User: The target is a bacteriocin from Eubacteriales.

Target sequence: MNGMEKMTKKEMEMVTGGKCNSDYGYFFCCPANADDMVATIKNLMNSGQKDKASRYIQFCYEVCGY

Starting antibody Fv, numbered sequentially along each chain: VH: QVQLVESGGGLVKPGGSLRLSCAASGFTLSDVSTSWVRQAPGKGLEWVGRIRSKAFGGTTDYAAPVKGRFTFSRDDSKNTLYLQMSSLKTEDTALYYCTTHLIIYGDRITLSQYWGQGTLVTVSS VL: DIQMTQSPSSLSASVGDRVTITCRASQSIGTSLNWYQQKPGKAPKFLIYAARYLAGGVPSRFRGSGSGTDFTLTISSLQPEDFATYYCQQTKSVPYTFGQGTKVEIK

Predicted complex (target, then binder):
């Protein structure tokens, strides 16, 4: 059993300094920069998670201003 | 294949109304944020407004010159975006494009935006 | 509102030249900047997002750079098909304003 405690949305926003959202069962936080955004998209696509990647792209646009 | 097709443009007198359509194919329109962009003859591009994806409430934002006169809506059963224009002015004369925000392009890790070819609105007496 | 100012307004260049177009924002937009190409009578073509990432299908001779307020589009070796008007657009905050355009003419 891991002794690590899951962080809440508000706790993640405090740590990352960015906005977070849990729409449609996905929990996303704004990337620090465009390089991190692109890396996240690539990771999702490479792991077969095309739907999650598509939602992440819209989140980055709608919430984060990318 | 992804496609956007605008229609409904034409000649209208000042003070009149017109509804533009943007029919999408190859993707689900309500899953993405979309915008209208216009271009007056011989002029540059001007952002008109956007409608958010359904996931983010389908809310709208408008540029100041059109706020209160233009209304966006979406009909999910027809996969179509609408721009309702009222109280039209001569300065609204332009070619009107609908566009997506960034979406996945093809089957690799590439992104793009899709644009229609535009529909012309002429506001003249 | 964030104002976007492009320079130059127009330029003439020969095939093979390196062409540089700049775009300046009236306040910081981080890297939230797109570039578009538009040929006469055609819809704009999406070139670059997030200041430096090529859109799908865009040739590698196009390069975007910059952050904050100052941005550059570079064409490393101008081709005949690159004759067009180029626009920047900030996507940091609504209204998502465009620059006024830069017309590139081939000598």
């Amino acid at each position: 059993m891991n002794g690590m405690e899951k962080m809440t949305k508000k706790e993640m926003e405090m740590v990352t300094g960015g906005k977070c959202n849990s729409d449609y069962g996905y929990f996303f936080c704004c990337p620090a920069n465009a390089d991190d955004m692109v890396a996240t998209i690539k990771n999702l696509m490479n792991s077969g998670q095309k739907d999650k990647a598509s939602r992440y792209i819209q989140f980055c646009y709608e919430v984060c201003g990318y | 294949q992804v496609q956007l097709v605008e229609s409904g443009g034409g000649l209208v007198k000042p003070g009149g109304s017109l509804r533009l359509s943007c029919a999408a194919s190859g993707f689900t329109l309500s899953d993405v944020s979309t915008s209208w962009v216009r271009q007056a003859p011989g002029k540059g591009l001007e952002w008109v407004g956007r409608i958010r994806s359904k996931a983010f409430g389908g809310t709208t934002d408008y540029a100041a010159p059109v706020k209160g006169r233009f209304t966006f809506s979406r009909d999910d059963s027809k996969n179509t975006l609408y721009l309702q224009m009222s109280s039209l002015k001569t300065e609204d004369t332009a070619l009107y494009y609908c566009t997506t925000h960034l979406i996945i392009y093809g089957d690799r890790i590439t992104l793009s935006q899709y644009w229609g070819q535009g529909t012309l609105v002429t506001v003249s007496s | 509102d964030i104002q976007m100012t492009q320079s130059p307004s127009s330029l003439s260049a020969s095939v093979g030249d390196r062409v540089t177009i700049t775009c300046r924002a009236s306040q910081s937009i981080g890297t939230s900047l797109n570039w578009y190409q538009q040929k006469p009578g055609k819809a704009p073509k999406f070139l670059i997002y997030a200041a430096r990432y090529l859109a799908g299908g865009v040739p590698s001779r196009f390069r975007g750079s910059g952050s904050g307020t100052d941005f550059t589009l570079t064409i490393s070796s101008l081709q005949p098909e690159d004759f067009a008007t180029y626009y920047c657009q900030q996507t940091k905050s609504v209204p998502y304003t465009f620059g006024q355009g830069t017309k590139v003419e081939i000598k």

Advisor: All structures and binding effects discussed here are computed, not measured.

User: What does heavy-chain V32L/S53G/K54R/L111I do as a first step?

Advisor: It is predicted to bind far worse than the start. Originally, heavy-chain V32 rests against target Q58, S53 makes a backbone hydrogen bond to target E62, K54 grazes target Y24, and L111 meets target I41. The variant has no reliable pose, so the loss cannot be traced to any one replacement.

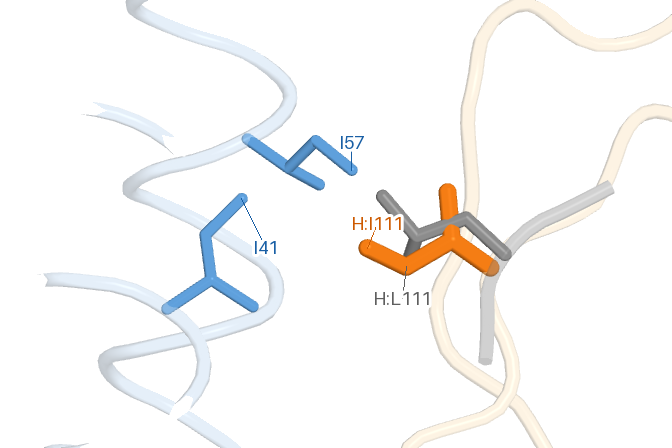
Heavy-chain L111I is shown near target I41 and I57, with the old side chain gray, the new one orange and target residues blue. Each close-up shows one of several predicted models, with close polar atoms joined by dashes; a bond that most other predictions lack is treated as absent in the text.

User: What about heavy-chain S33G/K54M/L111W with light-chain S32A?

Advisor: Predicted affinity is lower than for the start. Heavy-chain G33 keeps the backbone hydrogen bond to target Q58 but loses serine's contact with target Y61 and bond to E62. Light-chain A32 loses a hydrogen bond to the target G65 backbone. Heavy-chain M54 makes no lasting contact, while W111 reaches target I57 as well as I41. Removing two bonding hydroxyls may outweigh that extra packing.

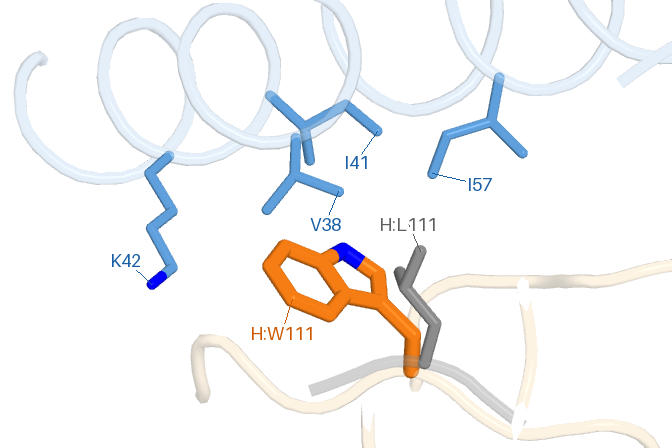
Heavy-chain L111W is shown with target V38, I41, K42 and I57.

User: And heavy-chain L102R/I103L with light-chain Y49R/T91A?

Advisor: This step is computed to be highly unfavorable. In the start, heavy-chain L102 lies against target I57 and bonds through its backbone to target Q58, while the other three residues only brush the target. The variant cannot be placed with confidence. Arginines near the nonpolar target I57 and V38 may be costly, since burying a charge strips away its water.

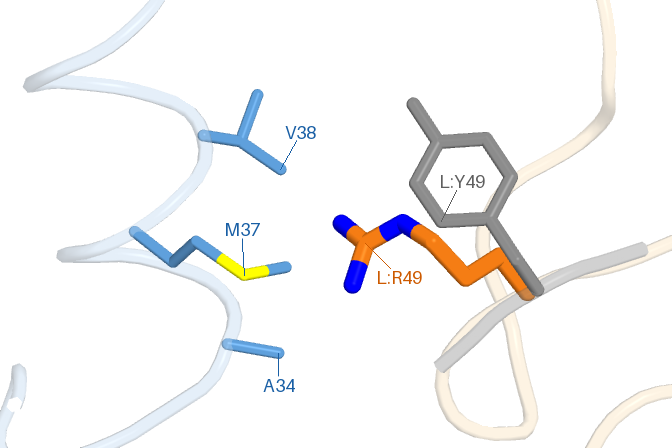
Light-chain Y49R is overlaid on the earlier pose beside target A34, M37 and V38.

User: How does heavy-chain R52N/S53N/I109E with light-chain Y53W fare?

Advisor: It is inferior to the start by the score. Heavy-chain N52 loses arginine's salt bridge to target E62, although N53 adds a hydrogen bond to that glutamate. Heavy-chain E109 keeps contact with target M45 but not K42. Light-chain W53 still bonds to target D35 and touches V38, yet lacks tyrosine's packing against target A34 and D35. Any of these losses could contribute.

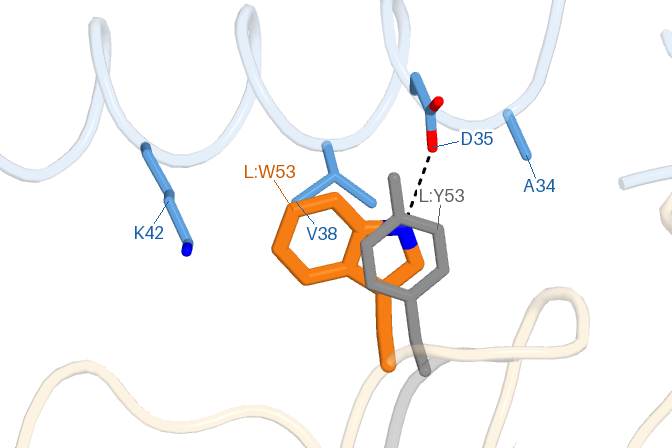
Light-chain Y53W is shown with target A34, D35, V38 and K42.

User: What does light-chain Y53R do alone?

Advisor: Predicted affinity is much lower, so the start remains the best design so far. The tyrosine covers target A34, D35 and V38 and hydrogen-bonds to D35. Arginine could in principle pair with that aspartate, but no dependable pose emerges, suggesting that opposite charge cannot substitute for the ring and its hydroxyl.

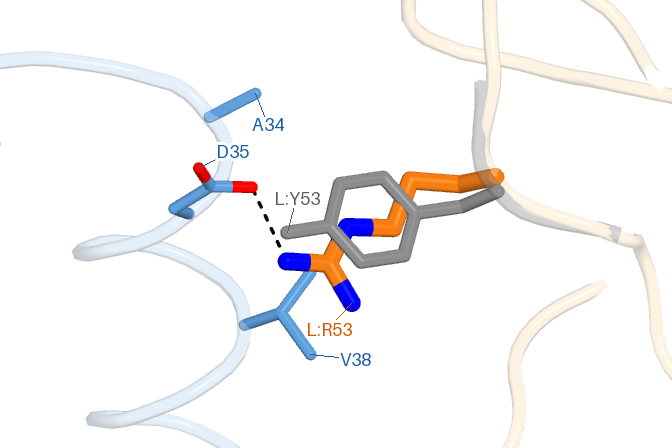
Light-chain Y53R is shown with target A34, D35 and V38.

User: And heavy-chain H101I?

Advisor: This replacement is predicted to be helpful and is carried forward. In the third heavy-chain loop, histidine contacts only target Y61, whereas isoleucine also reaches target Q58. Heavy-chain L102 gains contact with target Y61 as heavy-chain S33 and light-chain Y96 lose theirs, and heavy-chain R52 gains a bond to the target E62 backbone. The branched, nonpolar side chain may fit these surroundings more closely.

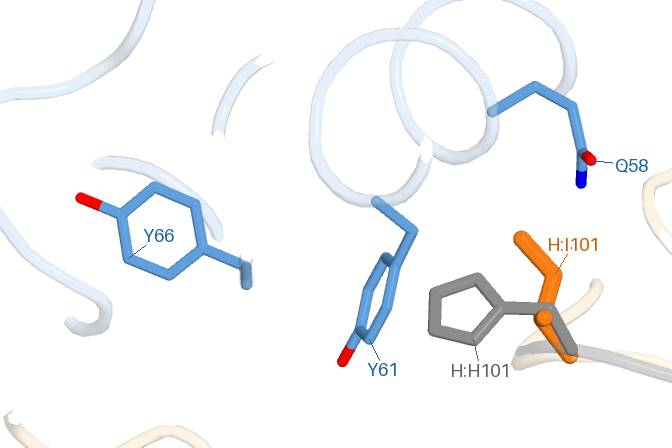
Heavy-chain H101I is shown with target Q58, Y61 and Y66.

User: What follows from heavy-chain R52L/I109T with light-chain A50L/Y96L?

Advisor: The result is predicted to bind better and becomes the best design so far. Light-chain L50 settles against target A34 and M37, which alanine hardly reaches, while light-chain position 96 stays marginal. Heavy-chain L52 keeps contact with target E62 without arginine's hydrogen bond, and T109 touches target K42 as well as M45. Heavy-chain S33 and R50 gain hydrogen bonds to target E62 and Y61, respectively. Filling the nonpolar patch may help, but no replacement is isolated.

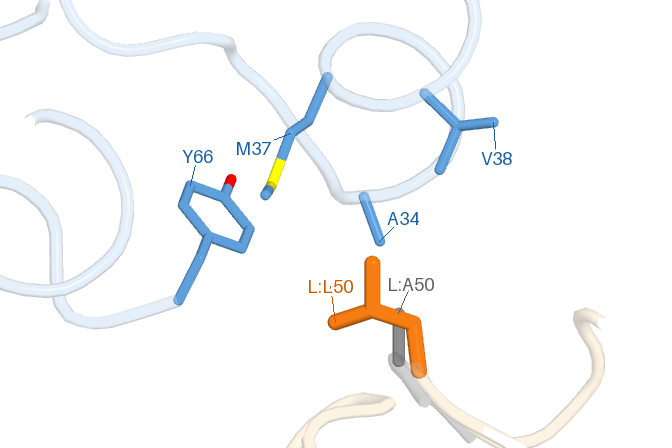
Light-chain A50L is shown with target A34, M37, V38 and Y66.

User: What about heavy-chain I101R/T109F with light-chain L50A/Y53F?

Advisor: It is far inferior by the score to the best design so far. Heavy-chain R101 loses contact with target Q58, while F109 keeps threonine's partners. Light-chain A50 gives up the packing against target A34 and M37, and F53 lacks the hydroxyl that bonds to target D35. A salt bridge gained between heavy-chain D31 and target R55 apparently does not compensate.

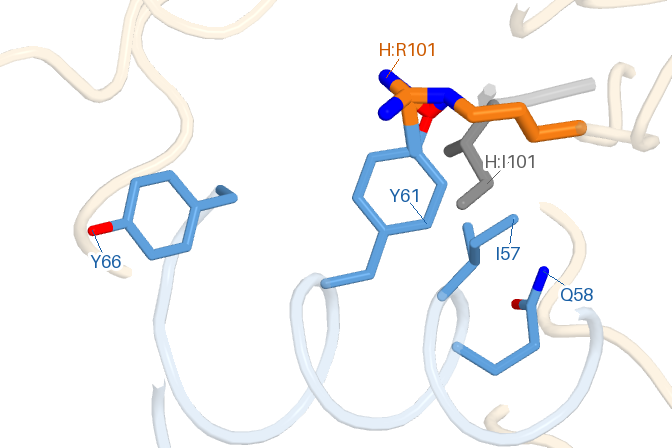
Heavy-chain I101R is shown with target I57, Q58, Y61 and Y66.

User: And heavy-chain S53Y/A55W/I104Q with light-chain K92H?

Advisor: This step is predicted to be harmful. Heavy-chain I104 nestles among target M45, K50, A53, S54 and I57, whereas glutamine finds no stable partner. The pose shifts, and heavy-chain I103 takes over part of that patch. Heavy-chain Y53 gains target Y24 and R55, W55 only skims the surface, and light-chain H92 bonds to the target G65 backbone. Losing the nonpolar anchor plausibly outweighs the gains.

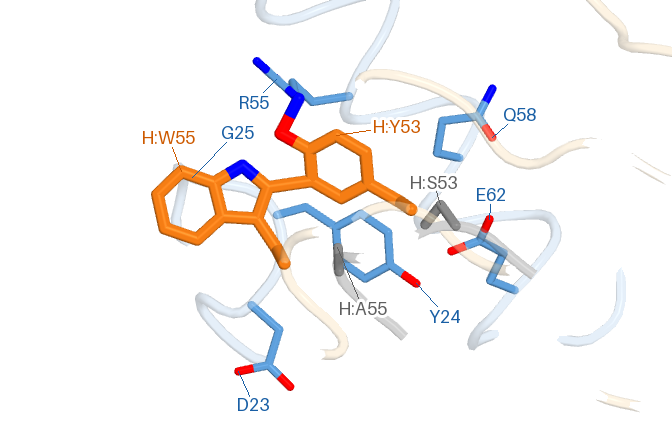
Heavy-chain S53Y/A55W is shown near target Y24, R55, Q58 and E62.

User: What does heavy-chain T109F do by itself?

Advisor: Predicted affinity is about unchanged, and threonine stays. Phenylalanine keeps contact with target K42 and trades M45 for V38 and I41, apparently an even exchange. This suggests that the earlier drop involving T109F owes more to its companion replacements.

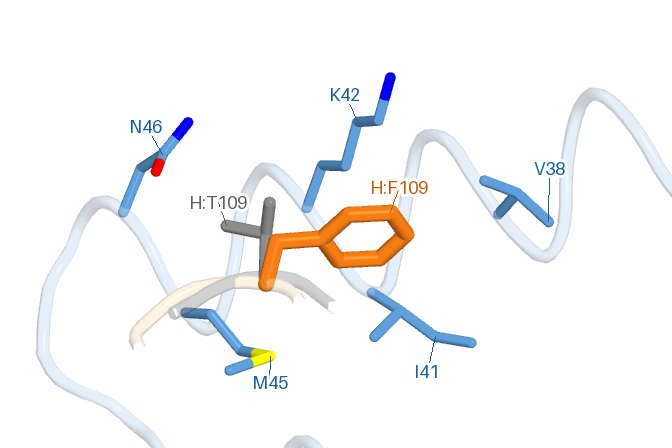
Heavy-chain T109F is shown near target V38, I41, K42 and M45.

User: How about heavy-chain S33T/I101H/G106A with light-chain S32T?

Advisor: It is superior by the score, and all four replacements are kept. Heavy-chain T33 preserves serine's contacts with target Q58, Y61 and E62. The restored heavy-chain H101 loses target Q58, but neighboring L102 gains a backbone bond to it and packing against target I57. Heavy-chain A106 and light-chain T32 make little or no contact. The contacts do not clearly explain the gain, especially as it reverses a replacement previously predicted to help.

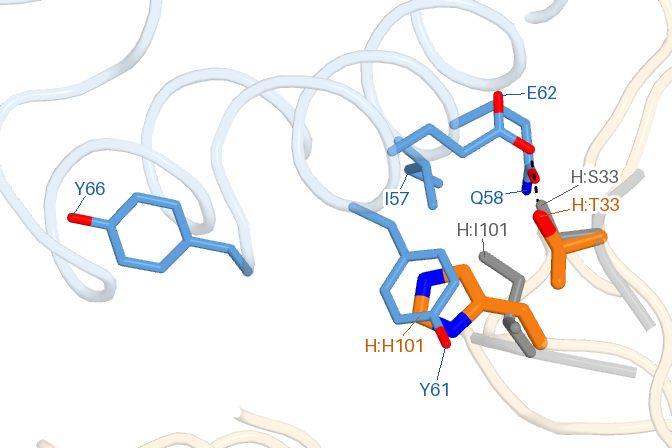
Heavy-chain S33T/I101H is shown near target I57, Q58, Y61 and E62.

User: And light-chain Y53T?

Advisor: It is predicted to bind much worse than the best design so far. Threonine still touches target V38 but loses the hydrogen bond to D35, probably because its hydroxyl sits on too short a side chain. New contacts from light-chain T32 and L50 to target Y66 do not make up for it.

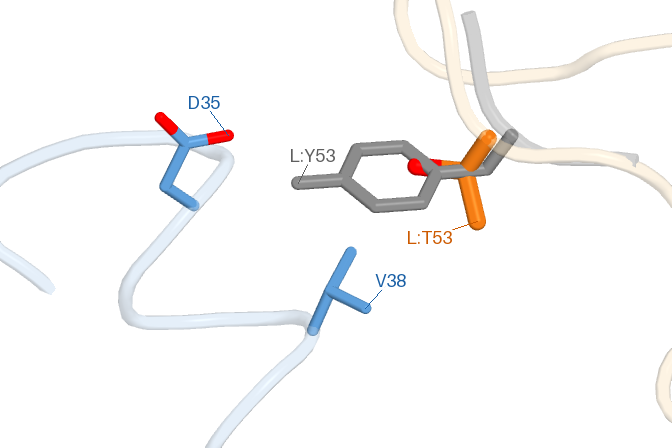
Light-chain Y53T is shown with target D35 and V38.

User: What happens with heavy-chain D31W/L52M/L111N and light-chain Y53R?

Advisor: Predicted affinity is far lower. Beforehand, heavy-chain D31 is peripheral, L52 touches target E62, and L111 covers target I41, M45 and I57, a greasy patch likely to suit asparagine poorly. No trustworthy pose shows the new contacts. Light-chain Y53R, already computed to be very unfavorable alone, may be enough to explain the result.

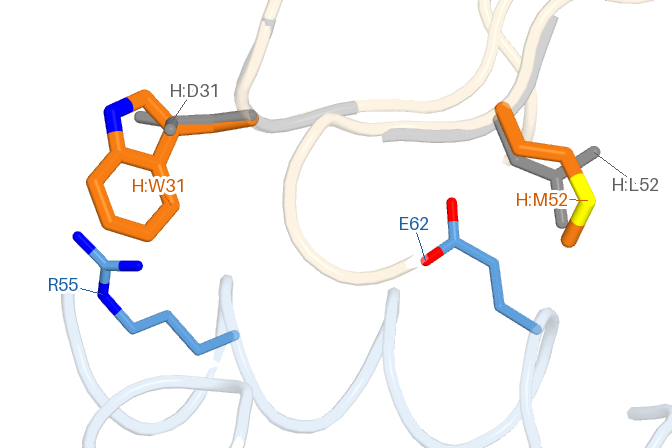
Heavy-chain D31W/L52M is overlaid on the earlier pose beside target R55 and E62.

User: What about heavy-chain I104M with light-chain R52S/Y53R/L96R?

Advisor: The combination is computed to be strongly unfavorable. It replaces both partners of target D35, the salt-bridging light-chain R52 and hydrogen-bonding Y53, along with the well-packed heavy-chain I104. It also puts a charge near target Y61. The pose is uncertain, and with Y53R present the other replacements cannot be judged separately.

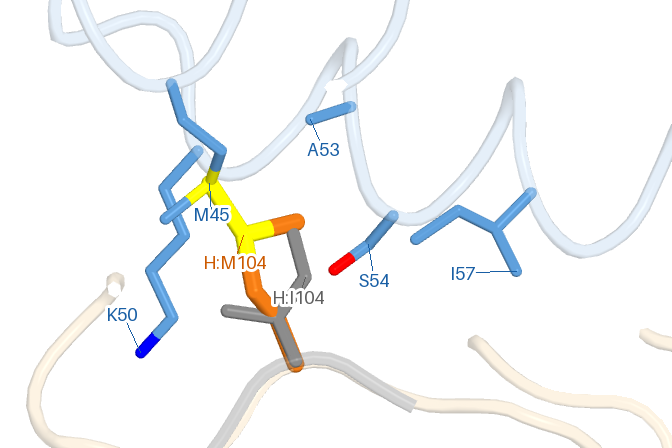
Heavy-chain I104M is shown with target M45, K50, A53, S54 and I57.

User: And heavy-chain L52S/R108S/L111F with light-chain Y53I?

Advisor: By the score, this variant is far inferior. Heavy-chain S52 and S108 give up packing against target E62 and K50, respectively, and F111 retains target I41 but loses M45 and I57. Light-chain I53 touches target V38 but cannot hydrogen-bond to D35. The interface thins in several places, so the cost may be shared.

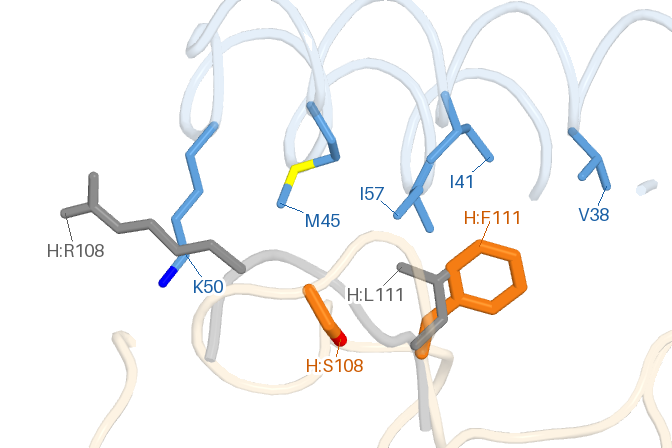
Heavy-chain L111F/R108S is shown near target I41, M45, K50 and I57.

User: How does heavy-chain L52V/S53P/F56L/I104L fare?

Advisor: It is predicted to be very harmful. Heavy-chain V52 still meets target E62, but P53, lacking both a backbone NH and a hydroxyl, loses serine's hydrogen bonds to it. Heavy-chain L56 trades target V63 for Y24, and L104 touches target M45 and K50 while losing A53, S54 and I57. Several contacts with target Y61 also vanish. Both lost bonding and altered shape probably matter.

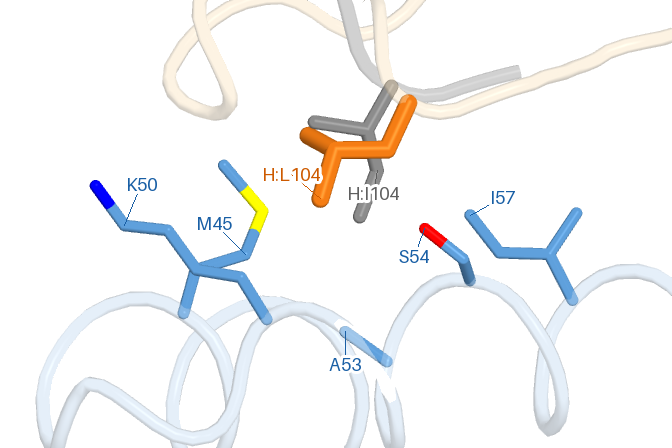
Heavy-chain I104L is shown with target M45, K50, A53, S54 and I57.

User: Which design is best overall?

Advisor: It is the one carrying heavy-chain S33T/R52L/G106A/I109T and light-chain S32T/A50L/Y96L, with heavy-chain position 101 back at histidine. It is predicted to bind far better than the start, with a confidently modelled interface.

Final sequence: VH: QVQLVESGGGLVKPGGSLRLSCAASGFTLSDVTTSWVRQAPGKGLEWVGRILSKAFGGTTDYAAPVKGRFTFSRDDSKNTLYLQMSSLKTEDTALYYCTTHLIIYADRTTLSQYWGQGTLVTVSS VL: DIQMTQSPSSLSASVGDRVTITCRASQSIGTTLNWYQQKPGKAPKFLIYLARYLAGGVPSRFRGSGSGTDFTLTISSLQPEDFATYYCQQTKSVPLTFGQGTKVEIK

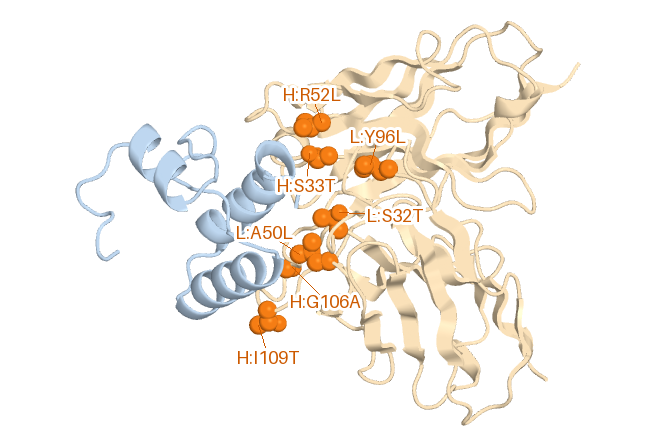
The whole final complex is shown with the target pale blue, the binder pale orange and side chains that differ from the start as orange spheres.

User: What does this target want from a binder?

Advisor: The predictions most clearly favor tyrosine at light-chain 53, bonding to target D35 and covering V38. Beside it, they favor light-chain R52 for a salt bridge to target D35 and L50 to cover target A34 and M37.

On the heavy chain, they favor aliphatic L102, I104 and L111 against the helical surface around target I41, M45 and I57. Small hydroxyl residues at heavy-chain 33 and 53 bond to target E62, with heavy-chain L52 and F56 packed around it, while heavy-chain R50 and H101 hold target Y61. Heavy-chain 101 can also be isoleucine, and 109 accepts threonine or phenylalanine.

The predictions argue against replacing light-chain Y53, putting polar or charged residues at the aliphatic anchors, or removing the hydroxyls that face target E62. The last two cautions are less certain, because they rest on steps with several replacements at once.